The starting design was a 69-residue minibinder that lay against its target, nucleoside diphosphate kinase, with two helices joined by a loop.

Target sequence: MDFERTFVMVKPDGVERGVIGEVISRLERKGLKIVAMKMLKIKDSLAKEHYAEHREKPFFNALLAYITSGPVVAMVVEGKNAIKVVRTLVGATNPIEADPGTIRGDFGMDLGRNIIHASDSEESAKREISLFFNPDEILSYERAIDRWIYE

Starting binder sequence: RSAAELRRMIRETIDDLRDMREAERELLEGGGPGSAKTEKGPIFLHYARRYIRELERRLRRLIAELRRQ

Here is the predicted structure of the unmutated complex.
Amino acid sequence: MDFERTFVMVKPDGVERGVIGEVISRLERKGLKIVAMKMLKIKDSLAKEHYAEHREKPFFNALLAYITSGPVVAMVVEGKNAIKVVRTLVGATNPIEADPGTIRGDFGMDLGRNIIHASDSEESAKREISLFFNPDEILSYERAIDRWIYE
Amino acid sequence: RSAAELRRMIRETIDDLRDMREAERELLEGGGPGSAKTEKGPIFLHYARRYIRELERRLRRLIAELRRQ
């Protein structure tokens, strides 16, 4: 049984719009397990690491200003195929292209204000989890309902 | 501002536009981290395109100012 962990973050626009609870509810009702969660304001150094791929580019400053503009809610989410499952729940990165029923399809209107971040690969998930969480912040626990979610 | 200063600023803006349009192409065509198929790639592309539009507006303002000299 290969349980997988992924990183999920409600971005400053999602927090300001008051959709934290909706995001959490959709993750839990799918059967995923939240194994870490914290609210934080992302410091410049953390934002530079999270978006490191293009931090030297001149457009980076506007992205930095956005992601540090207010609190975020960071989460580690666990389940079988969690990376793919979470990305399905979240929908296309561009909200205009996201299907109804997905978080971005239901609540997003603009690529620059797309509510939420979800890791796109195992490599990215491991990296992003380690950036935002110490290992002792990530909990192991069992749910009585697991036998009803997984065969 | 002198005409010489305006011509320098125009050249710098054109150079910046060239660099940013190359960055845009790399984001569209690459398959690696930060590419258009990733979670973050479309975000990077969006901000790159915003910056290109800002540079284009700056260039137009500078050229208009030079022509008033």

Helix 2 supplied most of the interface. Its E39 and K40 reached into a charged region of the target, while its F44, Y47, A48 and Y51 gathered around target F59. From helix 1, M20, A23 and L27 rested along the target between H54 and F59. All structures and effects on binding described here were computed, and none was measured.

Mutant 1 combined P33S and G34P in the loop with E39K and Y47F in helix 2. P33 and G34 had only grazed the target, E39 had formed salt bridges with target R87 and R104, and Y47 had lain against target F59, A62 and L63. The combination was predicted to be a strongly affinity-reducing change. No reliable pose emerged. A lysine facing arginines was a likely cause, although it was not tested alone.

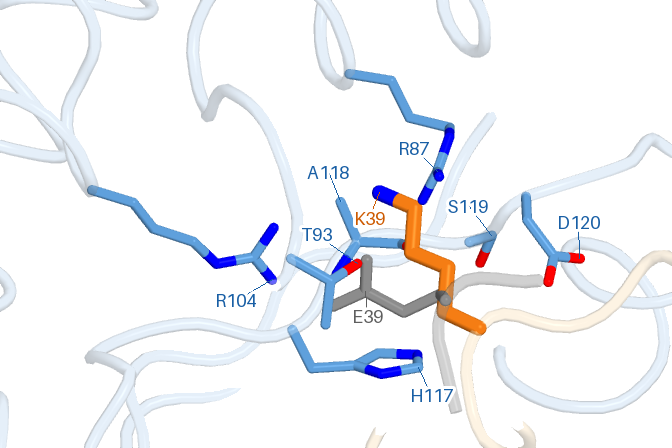
E39K laid onto the earlier design's pose, with the old side chain gray, the new one orange and target residues, including R87 and R104, blue. Throughout, dashed lines are the polar contacts of just the one model drawn; the text counts only contacts that most of the models share.

Mutant 2 carried E39P, K40V, P42G and Y51F. Beside E39 and its arginine partners, K40 had paired with target E53 and E128; P42 had touched target T93 and L111, and binder Y51 target P58 and F59. Predicted affinity declined steeply. The binder could not be placed with confidence, plausibly because the charges at 39 and 40 were both gone.

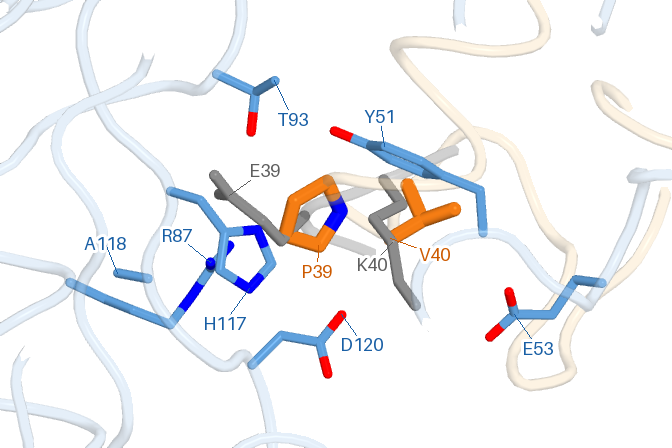
E39P and K40V laid onto the earlier design's pose, near target Y51, E53 and R87.

Mutant 3 made the single mutation P42Q, early in helix 2, where proline had rested on target T93 and L111. Its modelled association with the target was favored over that of the starting design. Glutamine kept only the contact with target T93. The backbone of binder G34 gained a hydrogen bond to target H54, and E39 shifted its packing from target H117 and A118 to R87 and T93. Removing the rigid proline may have let the helix settle differently. This mutant became the working design.

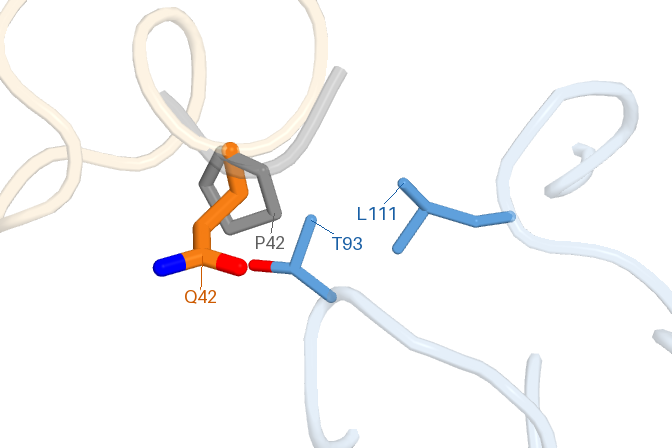
P42Q beside target T93 and L111.

Mutant 4 introduced F44L in helix 2, replacing a ring that had contacted target Y51, E53, H54, F59 and L63. Predicted affinity went down. Leucine kept these neighbors except target E53, binder K40 traded its salt bridge with target E53 for one with E128, and binder Y47 left target F59. The smaller side chain probably filled the site less well in this background.

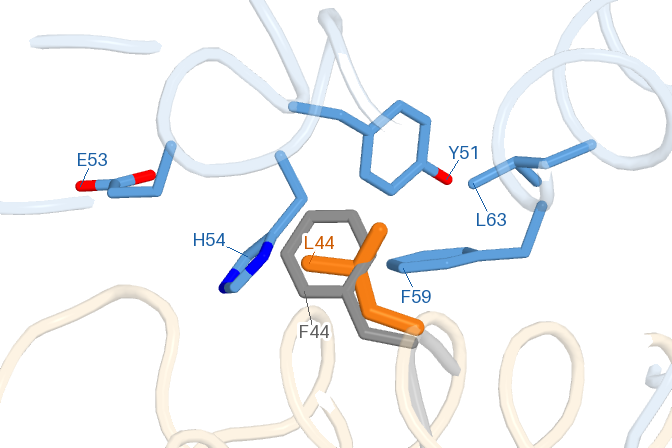
F44L among target Y51, E53, H54, F59 and L63.

Mutant 5 paired D19E, at a helix 1 position with no lasting target contact, with A48V, where alanine had sat against target F59. It was predicted to be a severely compromised binder. E19 made no steady contact and V48 still met target F59, but binder M20 lost that ring and binder L27 moved from target H54 to K57. The branched valine may have crowded the site and displaced helix 1.

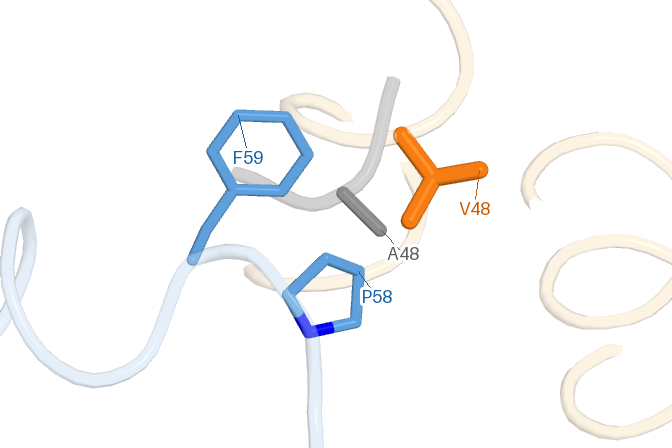
A48V next to target P58 and F59.

Mutant 6 joined E22R, A23T and E26Q in helix 1 with H46Y in helix 2. E22 and E26 had lacked steady partners, A23 had brushed target K57, and H46 had lain on target L111 and G112. The set was computed to be an affinity-enhancing change. Y46 kept the histidine's contacts and added a hydrogen bond to target D110, T23 settled against target K57, and R22 and Q26 stayed free. The tyrosine's hydroxyl and the threonine's bulk could each have helped, but neither was isolated. All four mutations entered the working design.

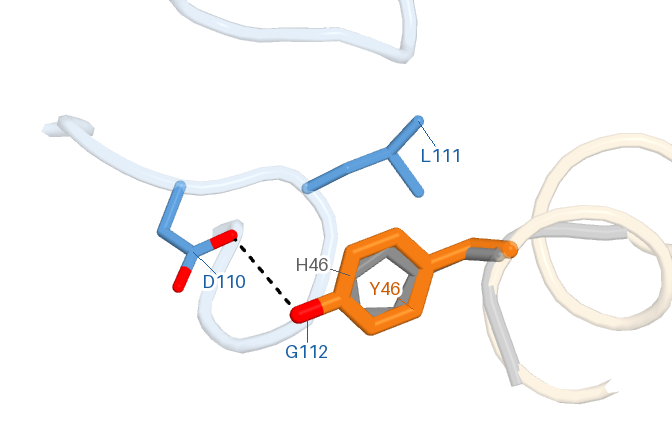
H46Y with target D110, L111 and G112.

Mutant 7 exchanged neighboring charges through E39K and K40E. E39 had paired with target R87 and R104, and K40 with target E128. Modelled affinity declined sharply, and no dependable pose was found. Net charge was unchanged, which suggested that the placement of each charge was what mattered.

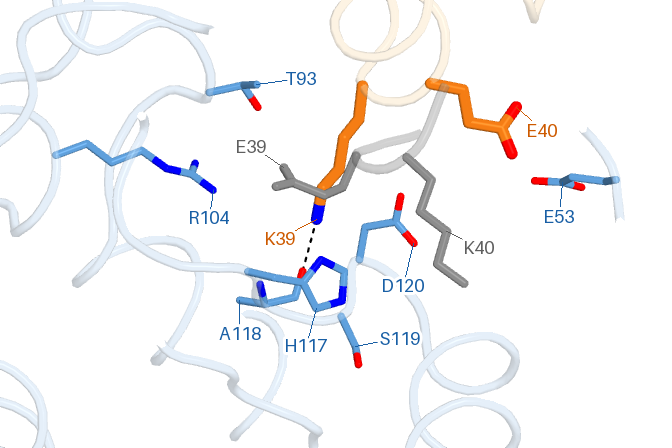
E39K and K40E near target E53, R104, H117 and D120.

Mutant 8 carried L27M, F44L, Y46L and Y51K. L27 had touched target H54, F44 the site around target F59 and L63, Y46 the target loop from D110 to G112, and binder Y51 target P58 and F59. Predicted association was heavily disfavored relative to the working design. With no trustworthy pose, contacts could not apportion the loss, though removing three aromatic rings may have stripped away too much packing surface.

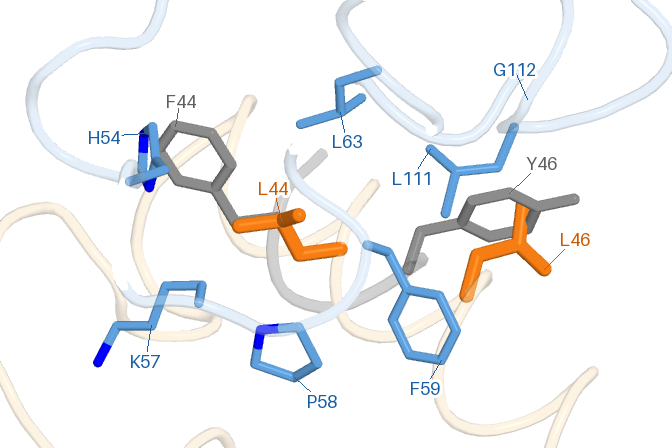
F44L and Y46L with target H54, F59, L63 and L111.

Mutant 9 comprised E39H, K40L, A48R and Y51L. E39 and K40 had made the salt bridges, while binder A48 and Y51 had both met target F59. Predicted affinity went far down, leaving the binder without a well-defined position. Lost charge pairing and a long arginine in an alanine's space were both plausible causes.

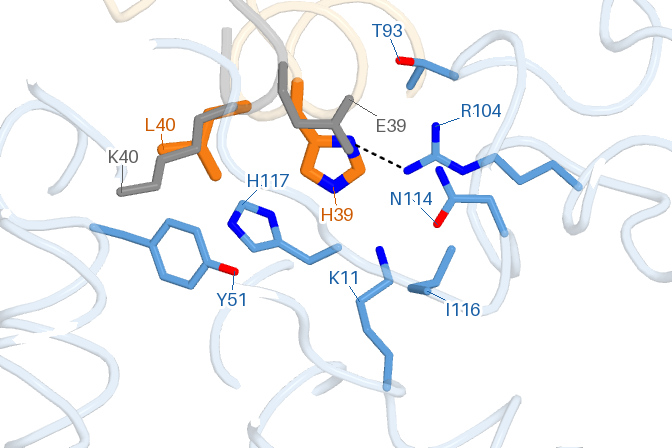
E39H and K40L near target K11, Y51, R104 and H117.

Mutant 10 brought together L27Q, E39Q, K40I and Y47L. L27 had contacted target H54, E39 and K40 their oppositely charged partners, and Y47 target F59, A62 and L63. In the computation it behaved as a much weaker binder, with no convincing pose. Glutamine resembles glutamate in shape but cannot form salt bridges, which may have contributed alongside the other losses.

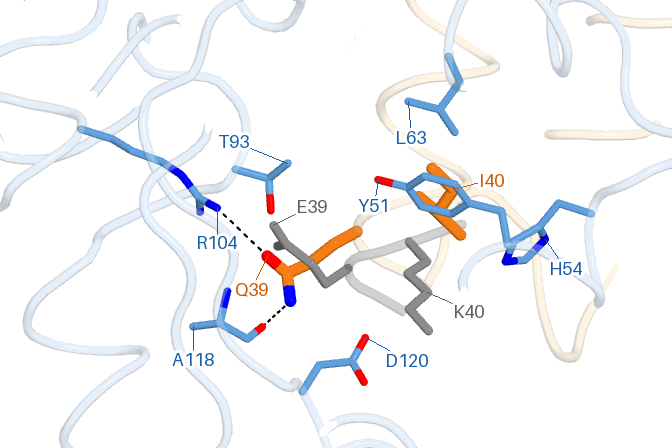
E39Q and K40I near target Y51, T93, R104 and D120.

Mutant 11 combined M20E and Y46R. M20 had lain against target P58 and F59, and Y46 had hydrogen-bonded to target D110 while covering L111 and G112. The pair was predicted to be a strongly affinity-reducing change. R46 formed a salt bridge with target D110 but lost G112, and E20 scarcely reached the methionine's former partners. The new ion pair probably could not repay the lost ring packing, the charge beside a nonpolar patch, or both.

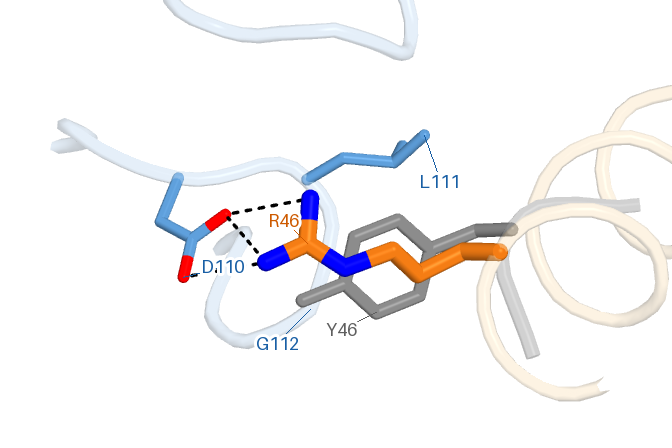
Y46R with target D110, L111 and G112.

Mutant 12 carried T23P, K40M, Q42M and R50E. T23 had touched target K57, K40 had bonded to target E128 and the H50 backbone, Q42 had met target T93, and R50 had skimmed target A62. Computed affinity declined greatly. P23 and M42 kept their predecessors' contacts and E50 had no steady one, while M40 lay against target H50 and Y51 without the lysine's polar bonds. That loss and a proline within helix 1 were likely liabilities.

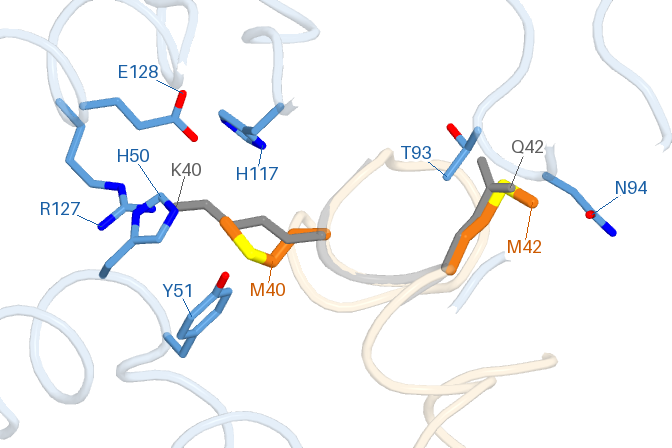
K40M and Q42M with target H50, Y51, T93 and E128.

Mutant 13 paired L27M and F44L. L27 had rested on target H54, and F44 on target Y51, E53, H54, F59 and L63. Predicted association was favored over that of the working design. M27 reached target F59 as well as H54, and L44 now met target E53, F59 and F60. Binder I43 gained target Y51, and binder Y47 left target F59 and hydrogen-bonded to the target G112 backbone.

Because F44L alone had been unfavorable, the longer methionine may have complemented the smaller leucine, although the mutations from mutant 6 had also arrived in the meantime. Mutant 8 differed from this one only by Y46L and Y51K, implicating one or both in its decline. L27M and F44L were carried forward.

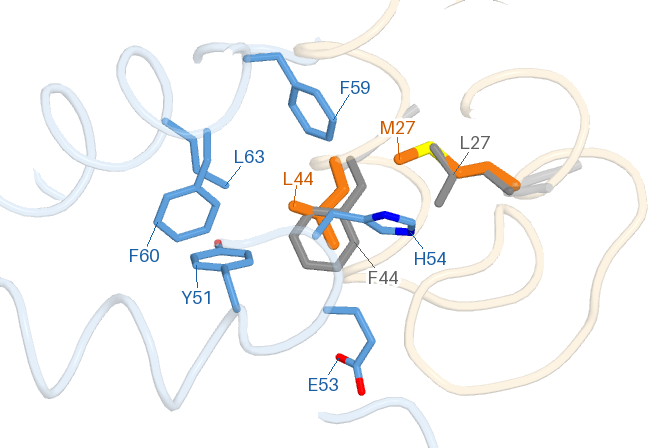
F44L and L27M among target E53, H54, F59 and F60.

Mutant 14 introduced E39K, K40L, I43Q and Y47W. Next to the salt-bridging E39 and K40, I43 had contacted target Y51, L63 and L111, and Y47 had hydrogen-bonded to target G112 and R113. Predicted affinity went down steeply, and the pose was uncertain. The charge reversal was again suspect, as were a polar group at a largely nonpolar site and the loss of the tyrosine hydroxyl.

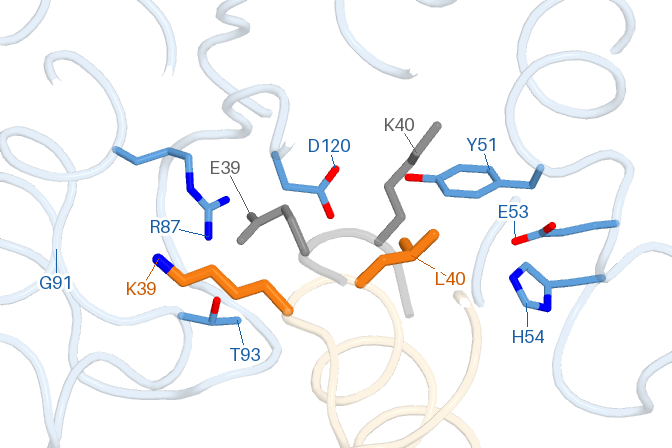
E39K and K40L near target Y51, E53, R87 and D120.

Mutant 15 carried E39I alone. Besides pairing with target R87 and R104, the glutamate had hydrogen-bonded to target T93 and, through its backbone, to D120. The mutant was modelled as a severely compromised binder, and no reliable pose remained. Changing this residue was thus enough to undo the predicted interface, probably because isoleucine offered the arginines neither a countercharge nor a side-chain hydrogen bond.

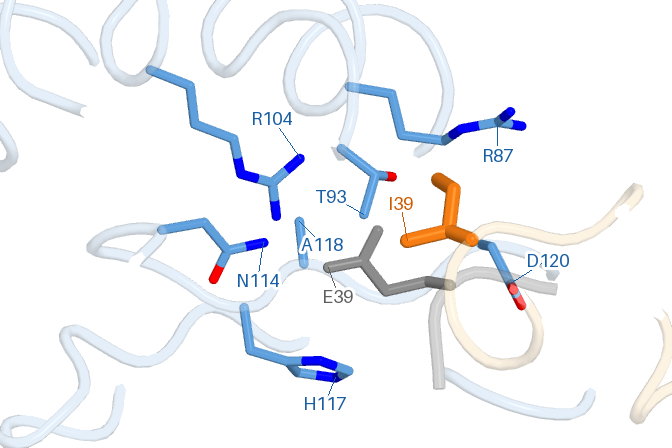
E39I with target R87, T93, R104 and D120.

Mutant 16 made the mutation T23E in helix 1, where threonine had by then only grazed target H54, K57 and F59. It was predicted to be an affinity-reducing change. E23 gained a salt bridge with target K57 and a hydrogen bond to H54. However, binder L44 moved from target E53 and F60 to H54, and binder I43 lost target Y51. The added polar bonds seem to have cost more valuable packing in helix 2.

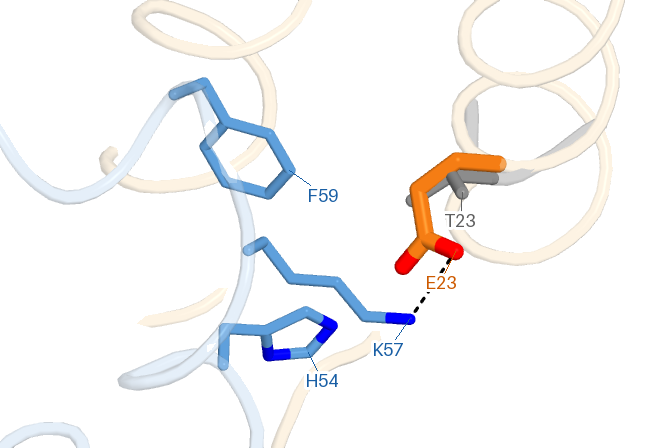
T23E beside target H54, K57 and F59.

Mutant 17 combined E39G, L44M, Y47F and Y51P. E39 had held the target arginines, L44 and binder Y51 had flanked target F59, and Y47 had bonded to target G112 and R113. Expected affinity declined sharply, and the binder found no clear seat. Losing E39 may have sufficed, and glycine and proline could also have destabilized helix 2.

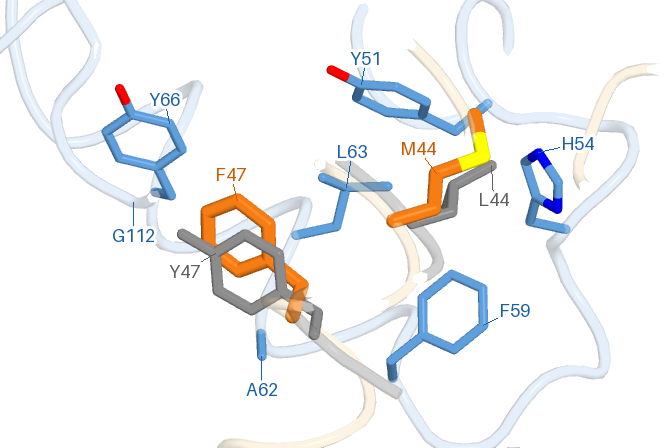
Y47F and L44M near target F59, A62, L63 and G112.

Mutant 18 paired T23E with E56R in helix 2. T23 had lightly touched target H54, K57 and F59, and E56 had made no lasting contact. Modelled association was disfavored relative to the working design. The contacts shifted as they had with T23E alone, and R56 found no steady partner, so it apparently did little to offset the disturbed packing.

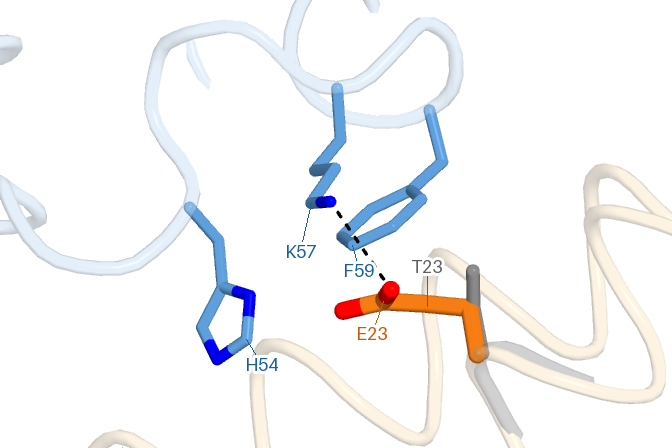
T23E in the double mutant, with target H54, K57 and F59.

The best design overall was mutant 13, which carried E22R, A23T, E26Q, L27M, P42Q, F44L and H46Y. It was predicted to bind far better than the starting design, and its interface was modelled with confidence.

Final binder sequence: RSAAELRRMIRETIDDLRDMRRTERQMLEGGGPGSAKTEKGQILLYYARRYIRELERRLRRLIAELRRQ

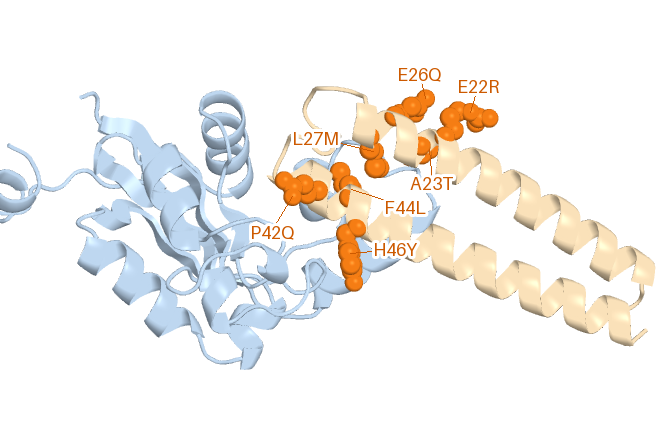
The whole final complex, with the target pale blue, the binder pale orange and the side chains that differ from the start as orange spheres.

The predictions favored a charged anchor early in binder helix 2: glutamate at 39, facing target R87, R104 and T93, and lysine at 40, reaching target E128 and the H50 backbone. Every mutant that altered either fared far worse, although only position 39 was tested alone. Nearby, glutamine was preferred to proline at 42.

Around target F59 and L63, the predictions favored closely fitted nonpolar side chains on the binder: methionine at 20 and 27, isoleucine at 43, leucine at 44, a small alanine at 48 and a tyrosine ring at 51. Leucine at 44 was favored only in company with methionine at 27. Tyrosines at binder 46 and 47 combined packing with hydrogen bonds to the target loop from D110 to R113. Most of these preferences rested on contacts and combined mutations, and so were less certain.

The predictions argued against removing or reversing the anchor charges, and against glutamate at 23. More tentatively, they disfavored charge at 20, extra bulk at 48, loss of the interface tyrosines and proline within the helices. New salt bridges at binder 23 and 46 did not improve predicted affinity in mutants that also gave up packing.